# Varying an antibody Fv against a bacterial DUF5615 domain-containing protein

An arginine on a loop of the target, a bacterial DUF5615 domain-containing protein, met both chains of the starting antibody Fv. It belonged to a basic stretch of surface that lay beside a cluster of aspartates. All structures and outcomes here were computed, so every statement about binding is a prediction and none is a measurement.

Target sequence: MKIKLDENMPAGLVKVLGNLGHDVVPVPDEGLGGRGDLEIWEAAQRVGRFLITQDLDFSDVYRYKPGTHNGIMVVRLRSPGRLALLEKVREIFQTEDTSKWRGSFIVLTDRKIRIRTPQAANAEN

Starting Fv: VH: EVQLLESGGGLVQPGGSLRLSCAASGFTVSDYYMGWVRQAPGKGLEWVSSIRVFRGRTYYADSVKGRFTISRDNSKNTLYLQMNSLRAEDTAVYYCAKSDGSDGLQLFAYWGQGTLVTVSS VL: DIQMTQSPSSLSASVGDRVTITCRASQYIGGQLNWYQQKPGKAPKLLIYSEDELESGVPSRFSGSGSGTDFTLTISSLQPEDFATYYCQQDLRRPLTFGQGTKVEIK

Backbone model:
Amino acid sequence: MKIKLDENMPAGLVKVLGNLGHDVVPVPDEGLGGRGDLEIWEAAQRVGRFLITQDLDFSDVYRYKPGTHNGIMVVRLRSPGRLALLEKVREIFQTEDTSKWRGSFIVLTDRKIRIRTPQAANAEN
Amino acid sequence: EVQLLESGGGLVQPGGSLRLSCAASGFTVSDYYMGWVRQAPGKGLEWVSSIRVFRGRTYYADSVKGRFTISRDNSKNTLYLQMNSLRAEDTAVYYCAKSDGSDGLQLFAYWGQGTLVTVSS
Amino acid sequence: DIQMTQSPSSLSASVGDRVTITCRASQYIGGQLNWYQQKPGKAPKLLIYSEDELESGVPSRFSGSGSGTDFTLTISSLQPEDFATYYCQQDLRRPLTFGQGTKVEIK
């Protein structure tokens, strides 16, 4: 899967997720470091990338409706360390079928992952 | 042990200024999302301001924007709230509060004892 | 802004009762809802985060549930130390907003 890492995610995820077969690009590699959240979002959409972030500004599913984008995971963990972030994201990518994540809105918490797919969102209308 | 000790509250006239301090121990203030929550006498809780871990970005409730400034001093391990142009409706107990999670988790796991600010003629 | 409406505003209950407090968001907030307990003269205490995640050190008689806009805090068997005011809080977007509170009193 093509993935964009927001600047607040551990850089070590590039290698970890790359080793799992994903094409991962962090924000600094595209010259977006220090840019606003809208610019990061638009850059990820322009190149067809799934976005992984821990920023609250991406938490609103009504702004990021499933089926209108290339997918997003918002990370909401109680563990503040970069190692804990890396290990949790690695674990989820190892245990979940990520082929269903394109266009989805995903919230990752300490004990669970909440996935709203384009299909599930349409059925709930 | 996480401890948060607020100080700097008191009686002030409308239009006046106060600086609240929140001395932290048991953690480094720059490592956590932190904020100020206030409670007017007999009323509920109201979020006032926050400071993020990443890049120290700051956010304010509309009712205080332009008048209040949140900041931190990492060398003193202290969070501040500079309050200018105070109004009677700013009268409240002000709590310093700390998250225990990533910036995407805007909750308050630890709270100080609160410091009372009274804005009255 | 996202408004949080709690009900009831107060209730009376006996030790051992099952207590249910509801919180409604004015728009979809997913699972981004937290619950706090506040006793008179004290700071709030976090009970539940992210809808149903129990805070460390909080008794298992407390539980959270809900969907999208409608959330519930349940105390399965009320204890003497549970008489307090309870607040819900959303953290989907700023301003972070709290419910008006639900006071749980001794019957």

Residues are numbered sequentially along each chain. The arginine was target R78, and it formed salt bridges with heavy-chain D100 and light-chain E55. Light-chain E51, D52 and E53 in CDR-L2 faced target R111, K112 and R114. The charges ran the other way at target D55, D57 and D60, which paired with heavy-chain R52, light-chain R94 and light-chain R93, respectively.

Each mutant was made from, and compared with, the parent sequence, meaning the best design up to that point.

## Heavy-chain S102→Q and light-chain D52→W

The mutant with heavy-chain S102→Q and light-chain D52→W ranked far lower than the parent sequence. Serine in CDR-H3 had rested against target Q54, and aspartate had formed a salt bridge with target K112. The mutant had no reliable pose. Tryptophan cannot supply that charge and both new side chains are larger, but their effects could not be separated.

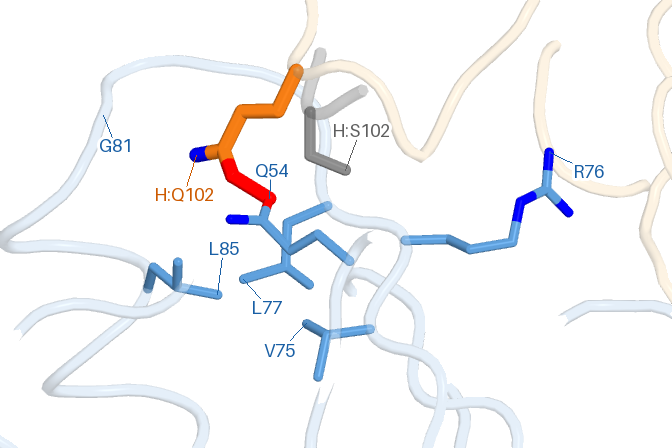
Heavy-chain S102→Q near target Q54, R76 and L77, with the old side chain in gray, the new one in orange and target residues in blue. Only one of the repeated predictions is pictured each time, with dashes for its possible hydrogen bonds; some don't hold up in repeat predictions, and the text doesn't count them.

## Heavy-chain G101→D

Heavy-chain G101→D was strongly disfavored by the calculation. This CDR-H3 glycine had only grazed target R78. An acid near an arginine looks attractive, yet the mutant could not be placed with confidence. The loop may need glycine's small size or backbone freedom here.

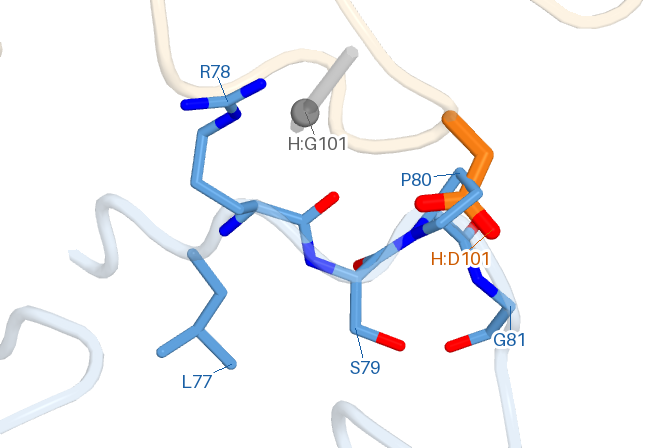
Heavy-chain G101→D, laid onto the parent pose near target R78, S79 and P80.

## Heavy-chain R52→K and F54→Y

With heavy-chain R52→K and F54→Y in CDR-H2, the Fv was expected to be a weaker binder. Arginine had paired with target D55, and phenylalanine had lain against target E7. No dependable pose emerged. Lysine keeps the charge but loses arginine's broad hydrogen-bonding group, while tyrosine adds a hydroxyl, and either could have mattered.

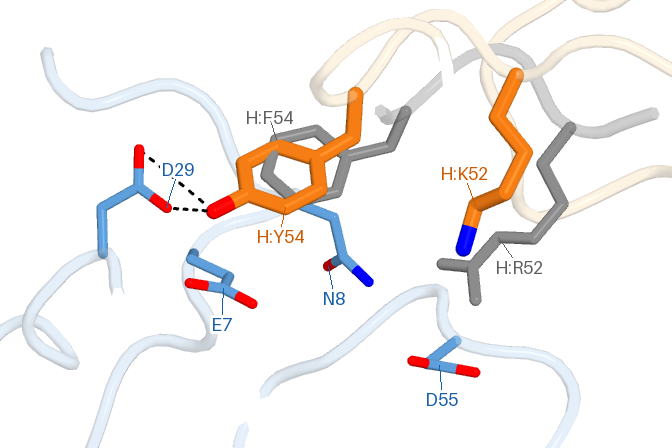
Heavy-chain R52→K and F54→Y with target E7, N8 and D55.

## Heavy-chain R52→M

Heavy-chain R52→M also ranked lower. Methionine is long but uncharged, so it could not replace the salt bridge to target D55, and the pose was uncertain. Together with the lysine mutant, this suggested that the position suited arginine in particular.

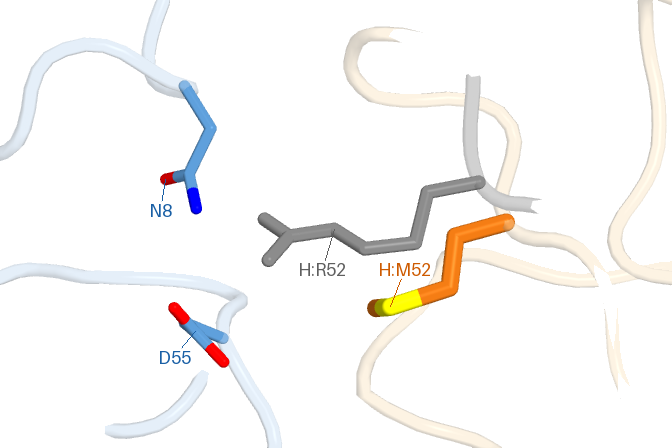
Heavy-chain R52→M beside target N8 and D55.

## Light-chain D52→K

The calculation disfavored light-chain D52→K. The change put a positive charge where aspartate had paired with target K112, close to target R111 and R114. Repulsion is a likely explanation, though there was no trustworthy pose to confirm it.

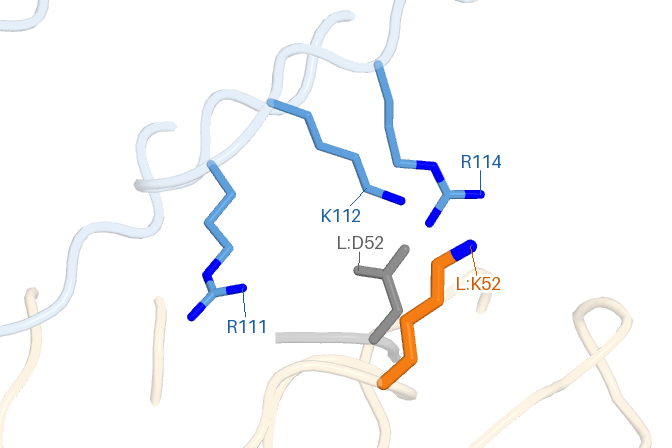
Light-chain D52→K with target R111, K112 and R114.

## Light-chain G31→K

Light-chain G31→K gave a mutant predicted to bind more weakly. The CDR-L1 glycine had made only glancing contact with target R114. Lysine would bring both bulk and like charge to that spot, but its placement was unresolved.

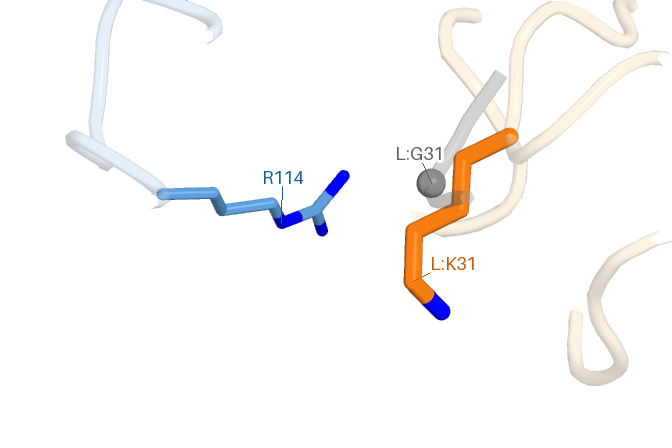
Light-chain G31→K beside target R114.

## Heavy-chain D100→K

Heavy-chain D100→K ranked far below the parent sequence. This CDR-H3 aspartate had both pressed against target R78 and formed a salt bridge with it. The mutant had no convincing pose, plausibly because a central attraction had become a repulsion.

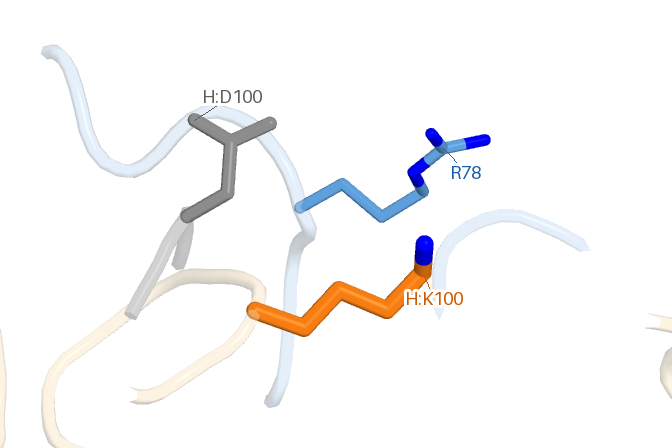
Heavy-chain D100→K beside target R78.

## Heavy-chain R55→Y and R57→D

Combining heavy-chain R55→Y and R57→D produced a mutant expected to be a weaker binder. In CDR-H2, R55 had touched target G34, while R57 had brushed target G34, R35 and D37. No firm pose was found. Losing positive charge near the target's acids may have hurt, but neither change was tested alone.

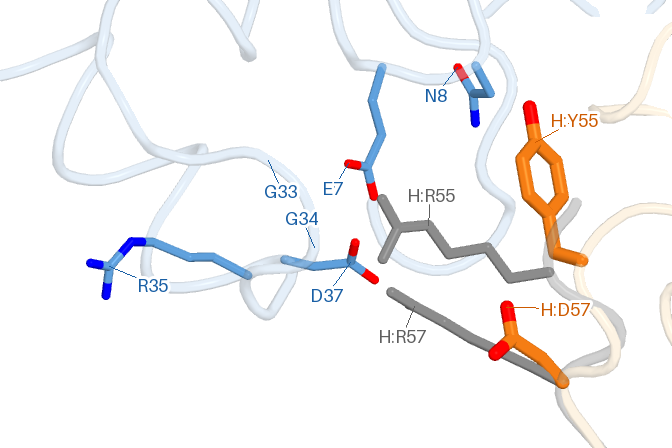
Heavy-chain R55→Y and R57→D, laid onto the parent pose near target E7, G34, R35 and D37.

## Light-chain G30→E and R93→F

The mutant carrying light-chain G30→E and R93→F was strongly favored by the calculation and became the parent sequence. Glycine in CDR-L1 had made no consistent contact. Glutamate lay against target V107 and R116, formed a salt bridge with R116 and made a backbone hydrogen bond with target R114. In CDR-L3, phenylalanine gave up arginine's salt bridge with target D60 and instead rested on target S59 and D60.

The surroundings shifted too. Light-chain Y28 moved from target V61 and Y62 to target E124, and heavy-chain L107 reached target R78. Light-chain Q32 gained a hydrogen bond to target R76, while light-chain Y49 lost one to target D110. Both the new charge pair and the aromatic packing could have helped, and their shares were unknown.

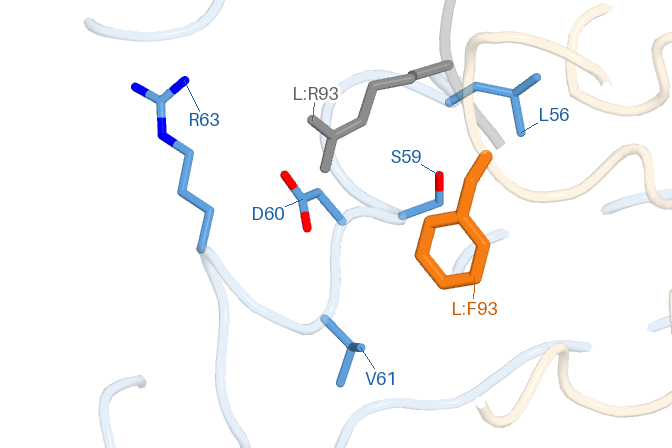
Light-chain R93→F among target L56, S59, D60 and V61.

## Heavy-chain S102→I and light-chain D52→E

Heavy-chain S102→I with light-chain D52→E ranked lower than the new parent sequence. Serine had by now been hydrogen bonding to target Q54 and the backbone of target L77, whereas isoleucine merely leaned on target N8 and Q54. Glutamate kept the salt bridge to target K112.

Heavy-chain L105 and L107 lost their packing on target R78, although heavy-chain R55 gained salt bridges to target D6, D37 and D55. A disturbed CDR-H3 is a reasonable explanation, but the light-chain change may also have contributed.

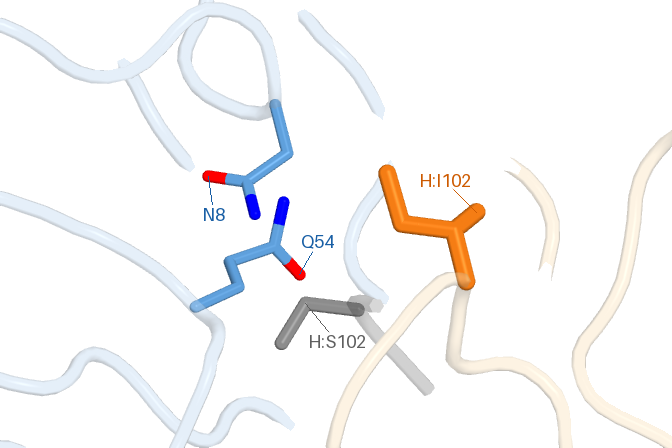
Heavy-chain S102→I near target N8 and Q54, with the parent laid onto the mutant's pose.

## Light-chain G31→H

Light-chain G31→H was expected to be a much weaker binder. A ring replaced the glycine that had skimmed target R114, and the pose became unreliable. Since histidine is mostly neutral, this result and the lysine one pointed to limited room or a backbone that needed glycine.

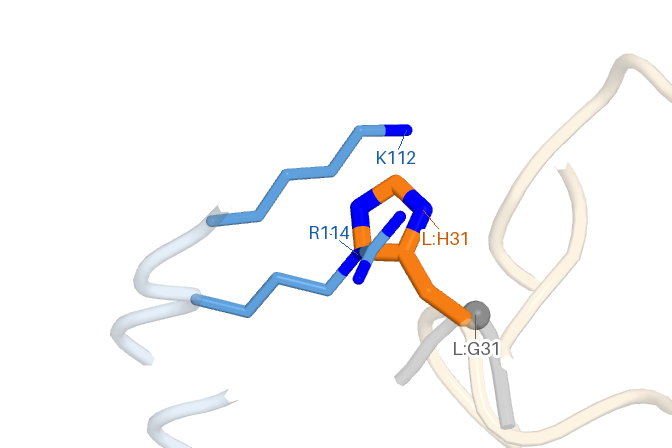
Light-chain G31→H, laid onto the parent pose near target K112 and R114.

## Light-chain E53→D

The calculation favored light-chain E53→D, and the change was carried forward. Aspartate packed against target R111 and formed a salt bridge with it, just as glutamate had. Elsewhere, light-chain E30 gained contact with target F105. The shorter acid may have let the light chain settle better, but the contacts did not clearly explain the gain.

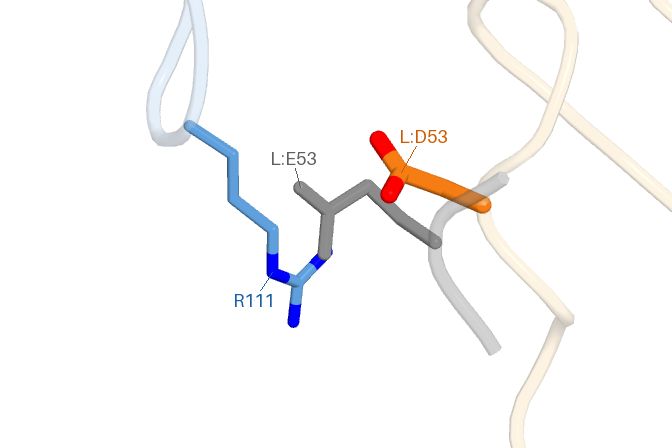
Light-chain E53→D beside target R111.

## Light-chain G31→K in the updated parent sequence

Tried in this background, light-chain G31→K again ranked lower. Where glycine had hardly met target R114, lysine pressed against it, bringing positive charges together. Light-chain E51 switched its salt bridge from target R114 to K112. Heavy-chain R57 lost its pairing with target D57, and heavy-chain S102 lost a hydrogen bond to the backbone of target L77. Repulsion probably contributed, though the histidine result suggested that adding a bulky side chain was itself a problem.

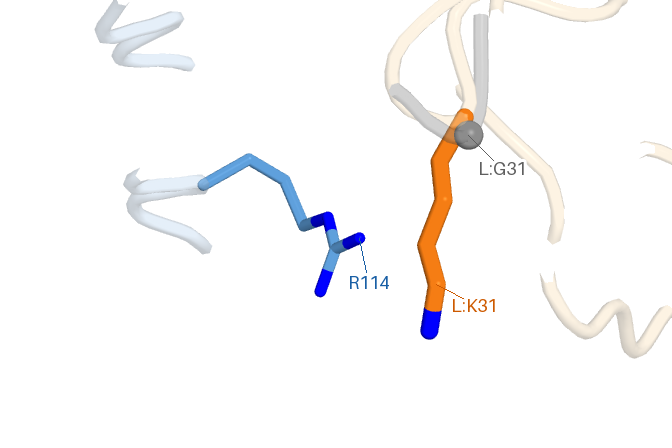
Light-chain G31→K next to target R114.

## Light-chain Y49→S

Light-chain Y49→S was disfavored by the calculation. The framework tyrosine had packed against target R78, and serine offered a hydrogen bond in its place. Heavy-chain S102 also lost its hydrogen bonds to target L77. An aromatic ring can cover an arginine's flat, charged end, and a small hydroxyl apparently did not make up for that surface.

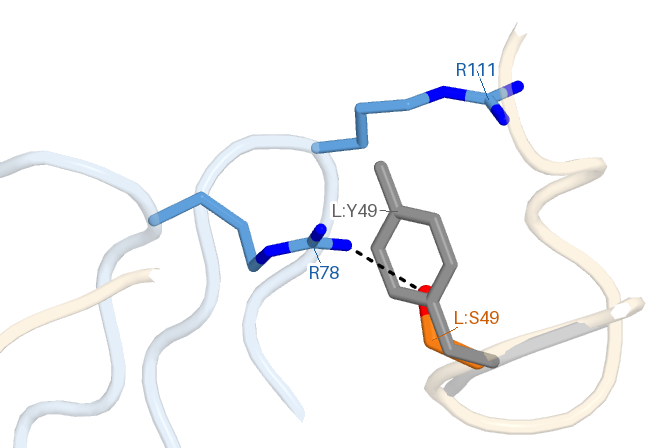
Light-chain Y49→S with target R78 and R111.

## Light-chain E30→D

With light-chain E30→D, the Fv was expected to be a stronger binder, and this mutant became the parent sequence. Aspartate kept the salt bridge to target R116 and the packing on target F105, V107 and R116. The backbone hydrogen bond with target R114 disappeared, while light-chain I2 gained contact with target V61. A shorter side chain has less freedom to lose on binding, which may have helped, but the contacts alone did not settle the reason.

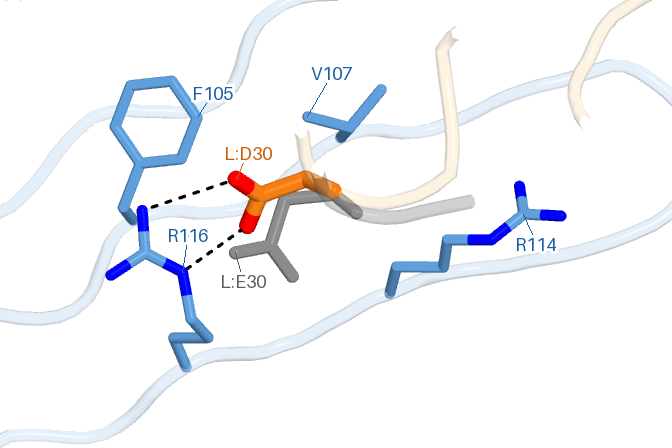
Light-chain E30→D among target F105, V107, R114 and R116.

## Heavy-chain F54→P and G104→P

The mutant with heavy-chain F54→P and G104→P ranked lower and was not kept. Phenylalanine had covered target E7 and N8, whereas proline at position 54 made no lasting contact. At position 104, proline touched target Q54 and D55, but glycine's backbone hydrogen bond to target R76 was gone. Heavy-chain Y59 also left target D57, and light-chain I2 and Q27 left target V61 and Y62, respectively. Proline restricts a loop and lacks a backbone NH, so either change could have been responsible.

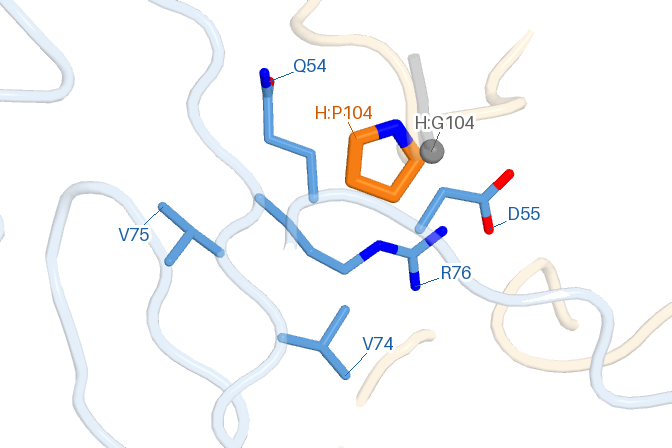
Heavy-chain G104→P near target Q54, D55 and R76.

## The resulting Fv

The best design carried light-chain G30→D, E53→D and R93→F, with the heavy chain unchanged. It ranked far higher than the start, and its interface was predicted with confidence.

Final Fv: VH: EVQLLESGGGLVQPGGSLRLSCAASGFTVSDYYMGWVRQAPGKGLEWVSSIRVFRGRTYYADSVKGRFTISRDNSKNTLYLQMNSLRAEDTAVYYCAKSDGSDGLQLFAYWGQGTLVTVSS VL: DIQMTQSPSSLSASVGDRVTITCRASQYIDGQLNWYQQKPGKAPKLLIYSEDDLESGVPSRFSGSGSGTDFTLTISSLQPEDFATYYCQQDLFRPLTFGQGTKVEIK

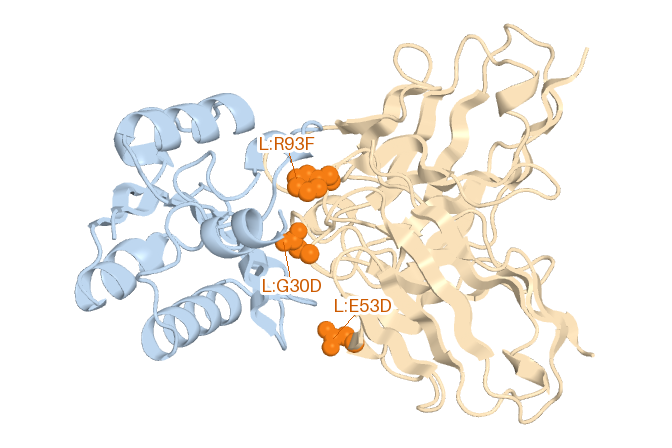
The final complex, with the target in pale blue, the Fv in pale orange and the side chains that differ from the start as orange spheres.

## What this target wants from a binder

The predictions favored acids facing the target's basic surface. In the final model, heavy-chain D100 and light-chain E55 paired with target R78, light-chain D91 with target R76, and light-chain D30 with target R116. Light-chain E51, D52 and D53 engaged target R111, K112 and R114. At light-chain positions 30 and 53, aspartate ranked above glutamate.

The acidic patch at target D37, D55 and D57 was met by arginines, chiefly heavy-chain R52, supported by heavy-chain R57 and light-chain R94. Packing complemented these charges. Light-chain Y49 and heavy-chain L105 and L107 surrounded target R78. Light-chain F93 ended up against target L56, V61 and Y64, although its contribution was never isolated.

The calculations argued against lysine at heavy-chain 100 or light-chain 52, against trading heavy-chain R52 for methionine, and against shrinking light-chain Y49 to serine. They favored keeping glycine at light-chain 31 and heavy-chain 101, even with a target arginine close by. On the weaker evidence of paired changes, they also favored leaving heavy-chain F54, S102 and G104 as they were.